# Mutating an antibody against an XRE family helix-turn-helix regulator

The target is a helix-turn-helix domain XRE family transcriptional regulator: MGMSLKVTCIDTITHNMKGGDKMHRIEMQQARKSLGKSQRVMSIELELSESYIRQIEYGVKEPGGKTMLKISKYLGVPAEILFKDLLS

The starting binder is an antibody Fv: VH: QVQLVQSGAEMKKPGSSVKVSCKASGGAFNRILIDWVRQAPGQGLEWMGGIDLSDGNTKYAEKFQGRLTITADRATNTAYMELSSLRFEDTAIYYCARSFPLGIGTYVIFYWGQGTLVTVSS VL: DIVMTQSPLSLPVTPGEPASISCRSNQSLLHSDGKNNLNWYLQRPGQSPQVLIYFASSRYPGVPDRFSGSGSGTDFTLKISRVEAEDVGVYYCMQSLEFPFTFGPGTKVDIK

Structure prediction before any mutation:
Amino acid sequence: MGMSLKVTCIDTITHNMKGGDKMHRIEMQQARKSLGKSQRVMSIELELSESYIRQIEYGVKEPGGKTMLKISKYLGVPAEILFKDLLS
Amino acid sequence: QVQLVQSGAEMKKPGSSVKVSCKASGGAFNRILIDWVRQAPGQGLEWMGGIDLSDGNTKYAEKFQGRLTITADRATNTAYMELSSLRFEDTAIYYCARSFPLGIGTYVIFYWGQGTLVTVSS
Amino acid sequence: DIVMTQSPLSLPVTPGEPASISCRSNQSLLHSDGKNNLNWYLQRPGQSPQVLIYFASSRYPGVPDRFSGSGSGTDFTLKISRVEAEDVGVYYCMQSLEFPFTFGPGTKVDIK
Repeated sequence: MGMSLKVTCIDTITHNMKGGDKMHRIEMQQARKSLGKSQRVMSIELELSESYIRQIEYGVKEPGGKTMLKISKYLGVPAEILFKDLLS
Repeated sequence: QVQLVQSGAEMKKPGSSVKVSCKASGGAFNRILIDWVRQAPGQGLEWMGGIDLSDGNTKYAEKFQGRLTITADRATNTAYMELSSLRFEDTAIYYCARSFPLGIGTYVIFYWGQGTLVTVSS
Repeated sequence: DIVMTQSPLSLPVTPGEPASISCRSNQSLLHSDGKNNLNWYLQRPGQSPQVLIYFASSRYPGVPDRFSGSGSGTDFTLKISRVEAEDVGVYYCMQSLEFPFTFGPGTKVDIK
């Protein structure tokens, strides 16, 4: 099974910093990048699928509480910041 | 929840040193970054320096280089600042603050300790 | 060091009315990643500072939506759409683009 990394140019989160209706989790993306980790590497290290990590980061998926805490510990950022759309 | 608890107020004489502690608690994070910021009476906020508790790396504002030492105890998640050769102008509230890396070389302070008043007087 | 300025330094307000605070830097705060490293803090009387806004316009969780931040590069604005009594205090902008981190001089907001 090949874990090919397909980098897509659908990451428009950095251009939409204004508050509003977007569910994109920009703080998650920025925290991941600060560690120098791709979505693929992060997924391997957390034992989650790359697609799932991507969908969480883009606001498509709502992870359960246990997964939120794993991501928070991994990234070094409080879950309420990473998932502020869910943990208001 | 993330909390920063600082040691109590200090009364110091000119020429002496003060050591202030800051214990970080709440959450299980792989990385803890502590900054020190002071505020003289009636004045604004002044960043002094910071430390990454994971590796002990420090940064200092040039103004404090040579007088300020920031250390940490990783076992207790506690940062310390020690300011030597105290002057009357060092009378201030000293805050620890916790920053978080949200981008390459980018940090944001989200949490502040309660502050520690250090009074330097004869 | 990046120099931060704020205007006005003192802002008397009437409850229910809007308020606006300007922050300016002598260097662009726009990072190569597209984010402005400008943050806003409120220090209420007798309290520690607390975060309101990060990345120029991102509201910290739990901060009321009457607070909004805008701007890019060197010019930034914090707006309070309808001032409340609890909004009294000193508002600081801070750049976190490069060390040493530097704050504006503060804007004291008080009820007139």

HC and LC mark the antibody's heavy and light chains, each numbered sequentially; residues with neither label belong to the target. All structures and rankings here are computed, not measured, so every gain or loss in binding is a prediction.

At the start, HC Phe29 and HC Phe100 cover the target's Gly76–Pro78 loop, while CDR-H3 also reaches helical residues Glu27 and Gln30. The light chain meets those two, along with Ile81 and Lys84 on another helix. Each round is compared with the baseline, the best design so far.

## Round 1: LC Gly34Ile

LC Gly34, in CDR-L1, makes no lasting contact with the target. With isoleucine there, the design ranks far higher and becomes the baseline.

The new side chain meets Ile26, and the antibody shifts so that LC Phe55 reaches Ile26 too, while HC Pro101 and HC Gly103 engage Ser34. Both hydrophobic burial and the new pose may contribute.

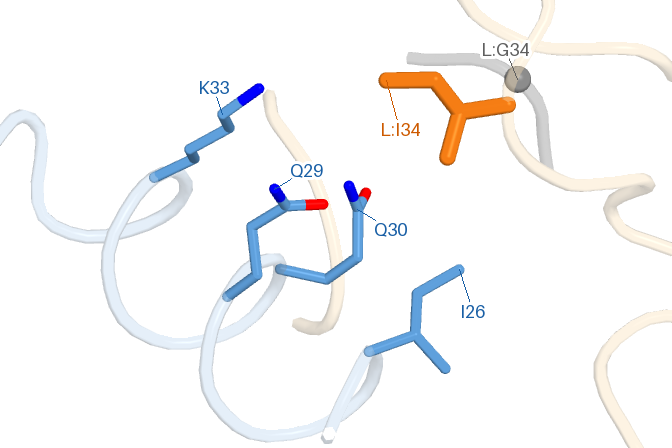
LC Gly34Ile near Ile26 and Gln30, with the old residue in gray, the new in orange and the target in blue. The close-ups each come from a single predicted structure, whose polar contacts are dashed; the discussion ignores those that don't recur across predictions.

## Round 2: LC Asp33Asn

Next door, LC Asp33 also lacks a steady partner. Swapping it for neutral asparagine ranks lower.

Asparagine finds no partner either, and LC Phe55 loses Ile26. The negative charge may help at a distance, but direct contacts don't settle it.

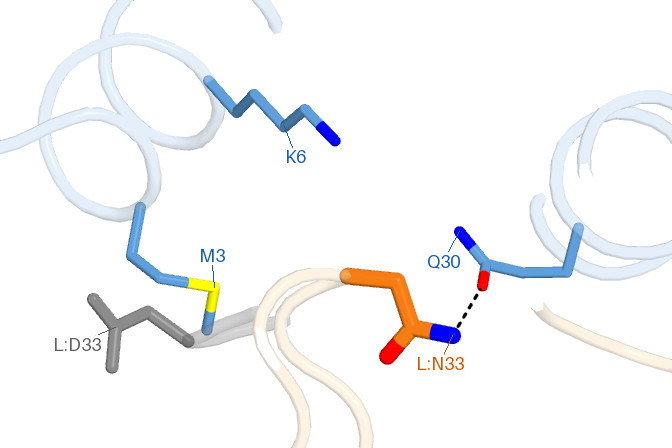
LC Asp33Asn with Met3, Lys6 and Gln30.

## Round 3: LC Tyr54Trp

Framework residue LC Tyr54 lies against Glu27 and hydrogen-bonds to both Glu27 and Lys84. The tryptophan variant ranks far lower.

It keeps the Glu27 bond and touches Ile81 and Lys84, but the Lys84 bond is gone. Tyrosine's hydroxyl can both donate and accept hydrogen bonds, whereas tryptophan's ring NH only donates, a likely handicap between an acid and a base.

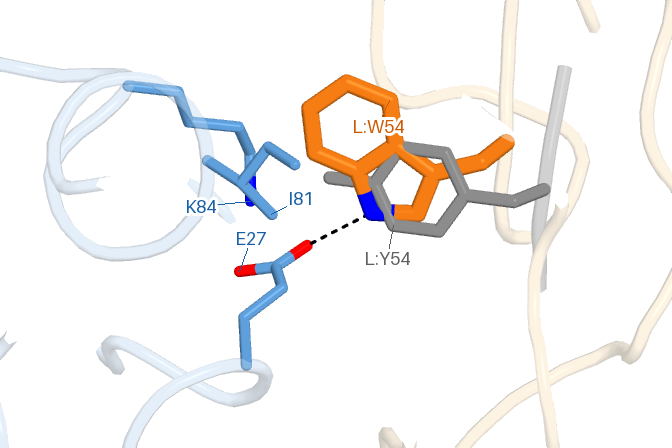
LC Tyr54Trp with Glu27, Ile81 and Lys84.

## Round 4: HC Gly103Ser

In CDR-H3, the backbone of HC Gly103 hydrogen-bonds to Ser34 and to the backbone of Gln30. Serine ranks lower.

The Ser34 bond survives, but the Gln30 bond breaks and HC Leu102 leaves Ala31. Even a small side chain seems to hinder the loop's close approach to this helix.

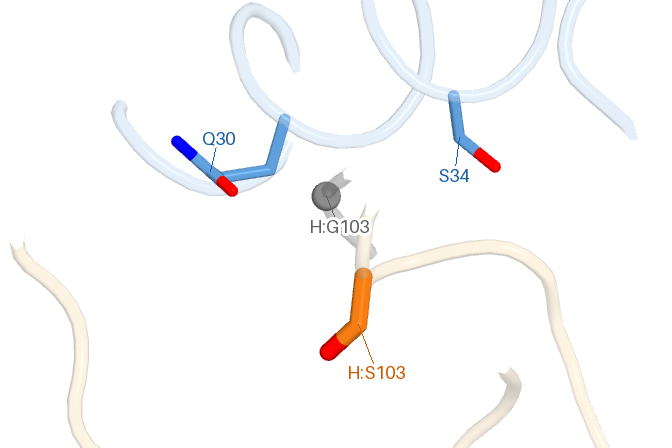
HC Gly103Ser beside Gln30 and Ser34.

## Round 5: HC Gly103Leu

The same glycine, with its two backbone bonds, now becomes leucine. This design ranks far lower.

Both bonds disappear, and leucine only grazes Gln30. Together with serine, this suggests that more bulk here costs more.

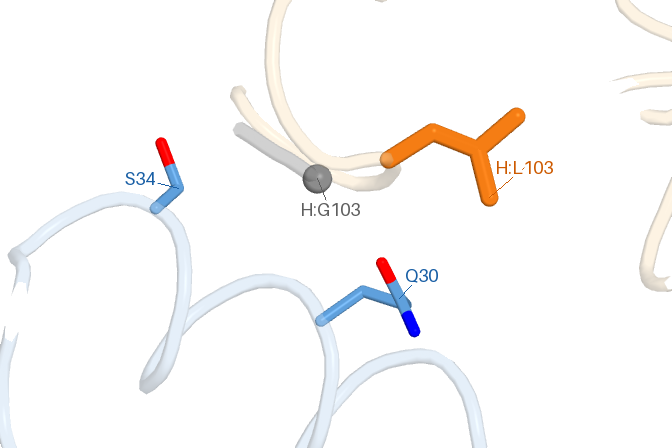
HC Gly103Leu beside Gln30 and Ser34.

## Round 6: LC Lys35Ile

LC Lys35, in CDR-L1, rests against Gln30. Replacing it with isoleucine lowers the ranking.

Isoleucine touches both Ile26 and Gln30, yet HC Gly103 loses its Gln30 bond and HC Leu102 loses Ala31. The added contact apparently fails to pay for unsettling CDR-H3.

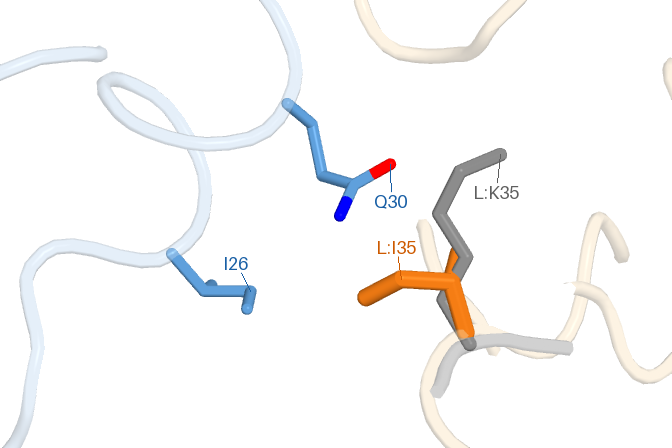
LC Lys35Ile with Ile26 and Gln30.

## Round 7: HC Asn30Phe

HC Asn30, in CDR-H1, hydrogen-bonds to the backbone of Lys73. Phenylalanine ranks about the same, and the baseline stays.

The ring just brushes Lys73. Since its side chain cannot make the hydrogen bond, that bond probably contributes little.

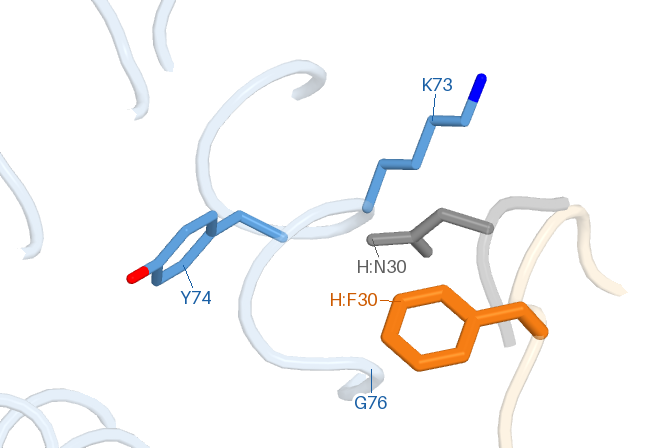
HC Asn30Phe near Lys73, Tyr74 and Gly76.

## Round 8: LC Tyr60Trp

LC Tyr60, in CDR-L2, leans on Ile81. Enlarging it to tryptophan gives a design that ranks far lower.

The Ile81 contact remains, but the antibody shifts, separating HC Pro101 from Ser34 and LC Phe55 from Ile26. The larger ring may fit only at the expense of the wider interface.

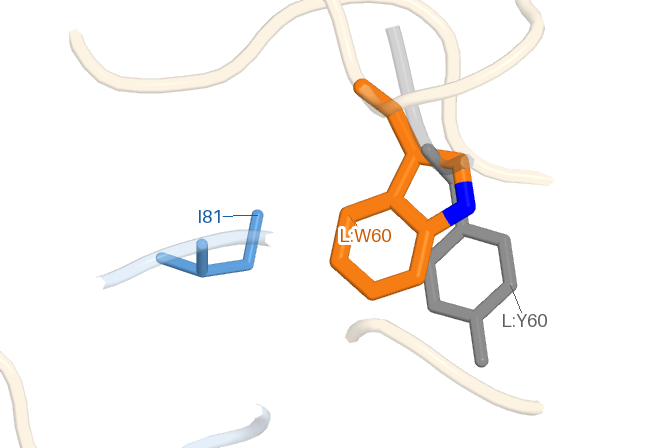
LC Tyr60Trp next to Ile81.

## Round 9: HC Phe100Lys

HC Phe100, in CDR-H3, covers Val77 and Pro78. With lysine in its place, the design ranks far lower.

No reliable binding arrangement emerges, so new contacts can't be assigned. Trading an aromatic ring for a charge over this nonpolar patch is the likely problem.

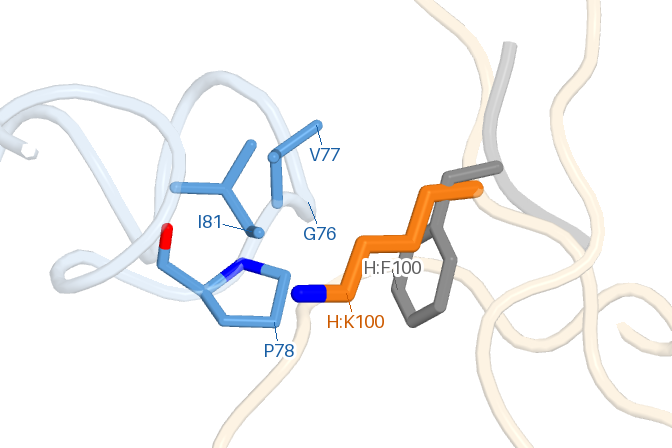
HC Phe100Lys overlaid on the baseline pose, with Gly76, Val77, Pro78 and Ile81.

## Round 10: HC Leu102Ile

HC Leu102 nestles among Glu27, Ala31 and Val77, and its backbone bonds to Ser34. Its isomer, isoleucine, ranks far lower.

Only faint contacts with Glu27, Gln30 and Ala31 remain, and neighboring HC Gly103 loses its Ser34 bond. Isoleucine branches closer to the backbone, so this spot appears to select for shape as well as hydrophobicity.

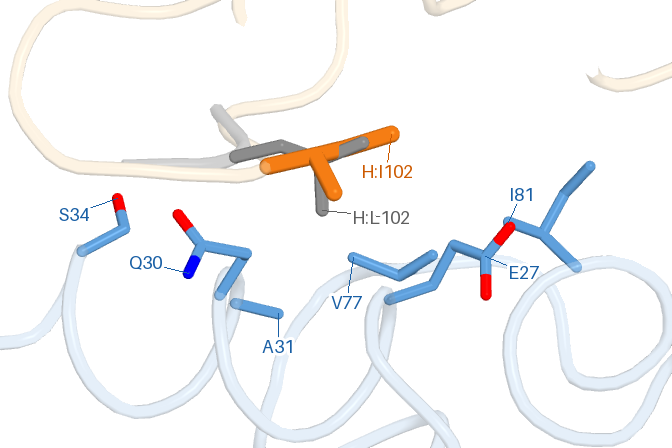
HC Leu102Ile among Glu27, Ala31, Ser34 and Val77.

## Round 11: LC Phe55Trp

LC Phe55, in CDR-L2, lies across Ile26, Glu27 and Gln30. Tryptophan leaves the ranking essentially unchanged and is not kept.

It touches the same three residues, while CDR-H3 trades some contacts for another. This helix face seems to accept either aromatic ring.

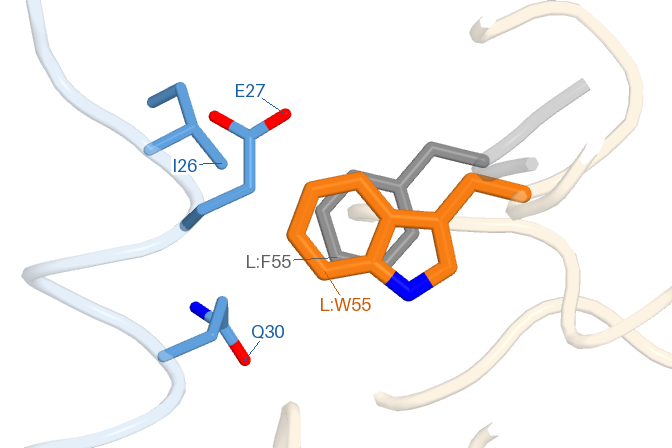
LC Phe55Trp against Ile26, Glu27 and Gln30.

## Round 12: LC Pro61Ile

LC Pro61, at the end of CDR-L2, touches Ile81. The isoleucine variant ranks higher and becomes the baseline, joining LC Gly34Ile.

The new side chain reaches Glu80, Leu87 and Ser88, and HC Tyr111 gains a hydrogen bond to Glu80. Extending the interface toward the target's C-terminus plausibly explains the gain, even though LC Ile34 loses Ile26.

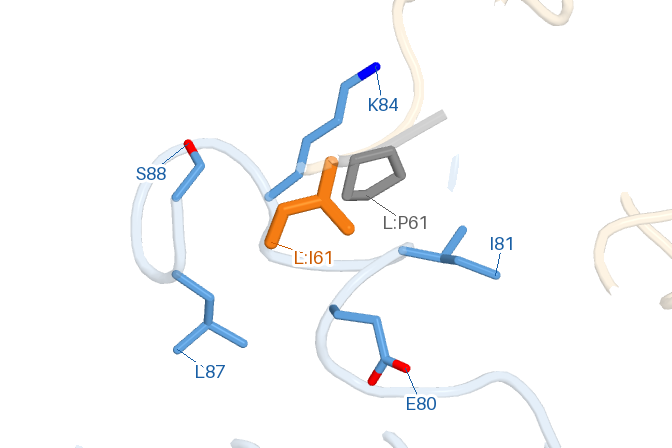
LC Pro61Ile with Glu80, Ile81, Lys84, Leu87 and Ser88.

## Round 13: LC Phe55Val

In the new baseline, LC Phe55 contacts Ile26 and Gln30. Shrinking it to valine sends the ranking far lower.

Valine makes no steady contact, the pose moves, and CDR-H3 loses contacts with Ala31, Ser34 and Val77. Given that tryptophan is tolerated, the position probably needs a large side chain to reach the helix.

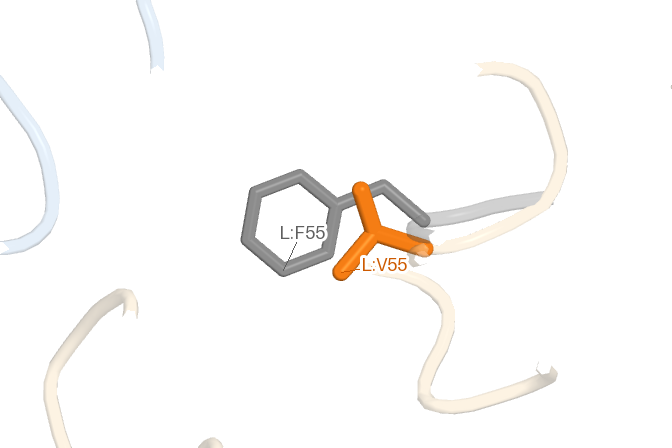
LC Phe55Val, with the old binder overlaid on the new pose and no target residue close enough to draw.

## Round 14: LC Lys35Glu

LC Lys35 still rests against Gln30. Reversing its charge with glutamate ranks far lower.

Glutamate touches Ile26 instead of Gln30, and may be repelled by nearby Glu27. Both replacements tried here remove the positive charge, which hints that it matters.

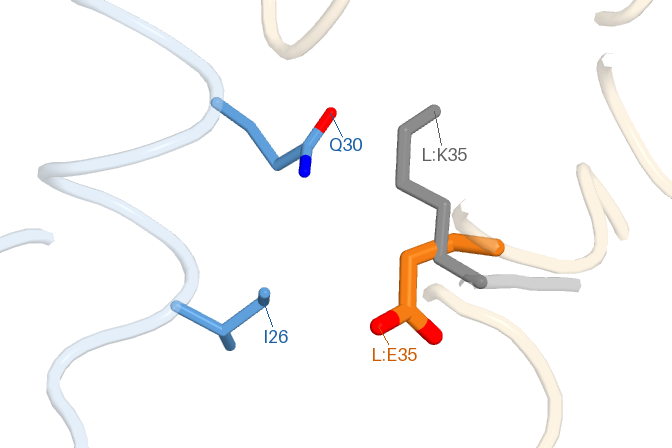
LC Lys35Glu with Ile26 and Gln30.

## Round 15: HC Gly103Leu

This mutation returns on the baseline carrying LC Pro61Ile, where the glycine still bonds to Gln30 and Ser34. Again it ranks far lower.

Leucine now sits against Gln30, but both backbone bonds are lost, as are contacts from HC Leu102, LC Lys35 and LC Phe55. Side-chain contact seems a poor substitute for a close backbone fit.

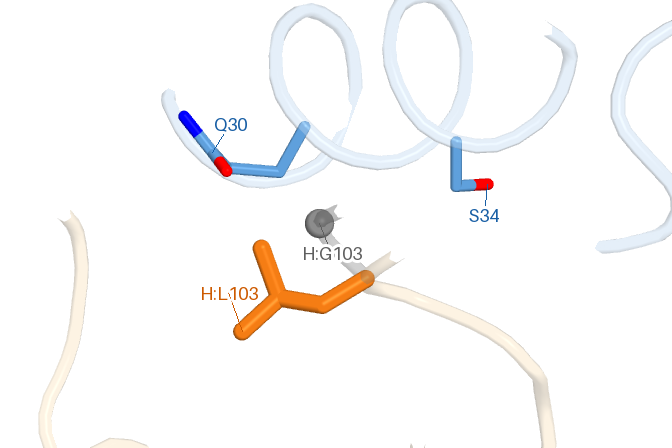
HC Gly103Leu on the updated baseline, beside Gln30 and Ser34.

## Round 16: LC Ser96Asn

LC Ser96, in CDR-L3, has no steady contact with the target. Asparagine ranks higher and is kept.

It makes no steady contact either, and HC Pro101 loses a backbone bond to Ser34. The contacts don't explain this gain, though an indirect effect on loop shape is possible.

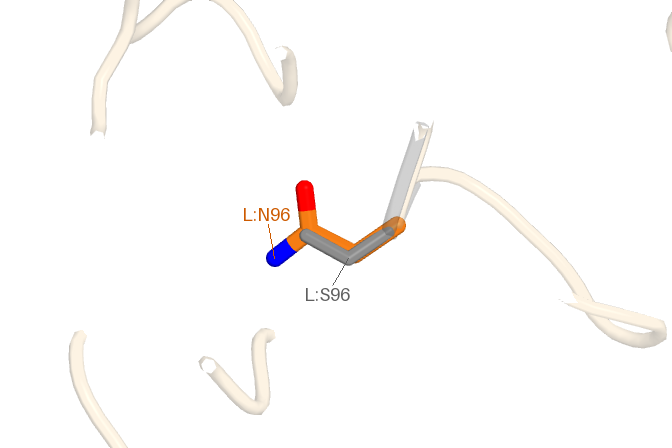
LC Ser96Asn, with the old binder overlaid on the new pose and no target residue close enough to draw.

## What this target wants

The best design carries LC Gly34Ile/Pro61Ile/Ser96Asn, ranks far higher than the start and has a confidently predicted interface.

Its sequence is: VH: QVQLVQSGAEMKKPGSSVKVSCKASGGAFNRILIDWVRQAPGQGLEWMGGIDLSDGNTKYAEKFQGRLTITADRATNTAYMELSSLRFEDTAIYYCARSFPLGIGTYVIFYWGQGTLVTVSS VL: DIVMTQSPLSLPVTPGEPASISCRSNQSLLHSDIKNNLNWYLQRPGQSPQVLIYFASSRYIGVPDRFSGSGSGTDFTLKISRVEAEDVGVYYCMQNLEFPFTFGPGTKVDIK

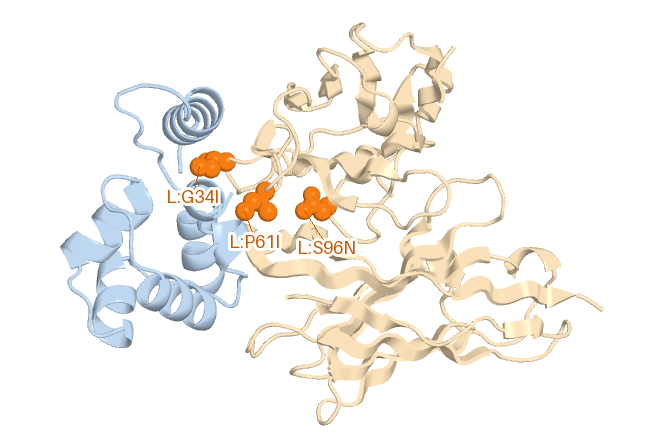
The final complex, with the target in pale blue, the binder in pale orange and the mutated side chains as orange spheres.

The predictions favor nonpolar cover for the Gly76–Pro78 loop, supplied by HC Phe29 and HC Phe100. Along the Ile26–Ser34 helix, they favor leucine at HC 102, glycine at HC 103 for its backbone bonds, a large aromatic at LC 55 and lysine at LC 35. Tyrosine suits LC 54, where it bridges Glu27 and Lys84, and is preferred to tryptophan at LC 60.

The gains come from isoleucine at LC 34, which ends up against Cys9, isoleucine at LC 61, which meets Glu80, Lys84, Leu87 and Ser88, and an unexplained asparagine at LC 96.

The modelled results argue against lysine at HC 100, early branching at HC 102, added bulk at HC 103, LC 54 or LC 60, a small residue at LC 55, and giving up the native charge at LC 33 or LC 35.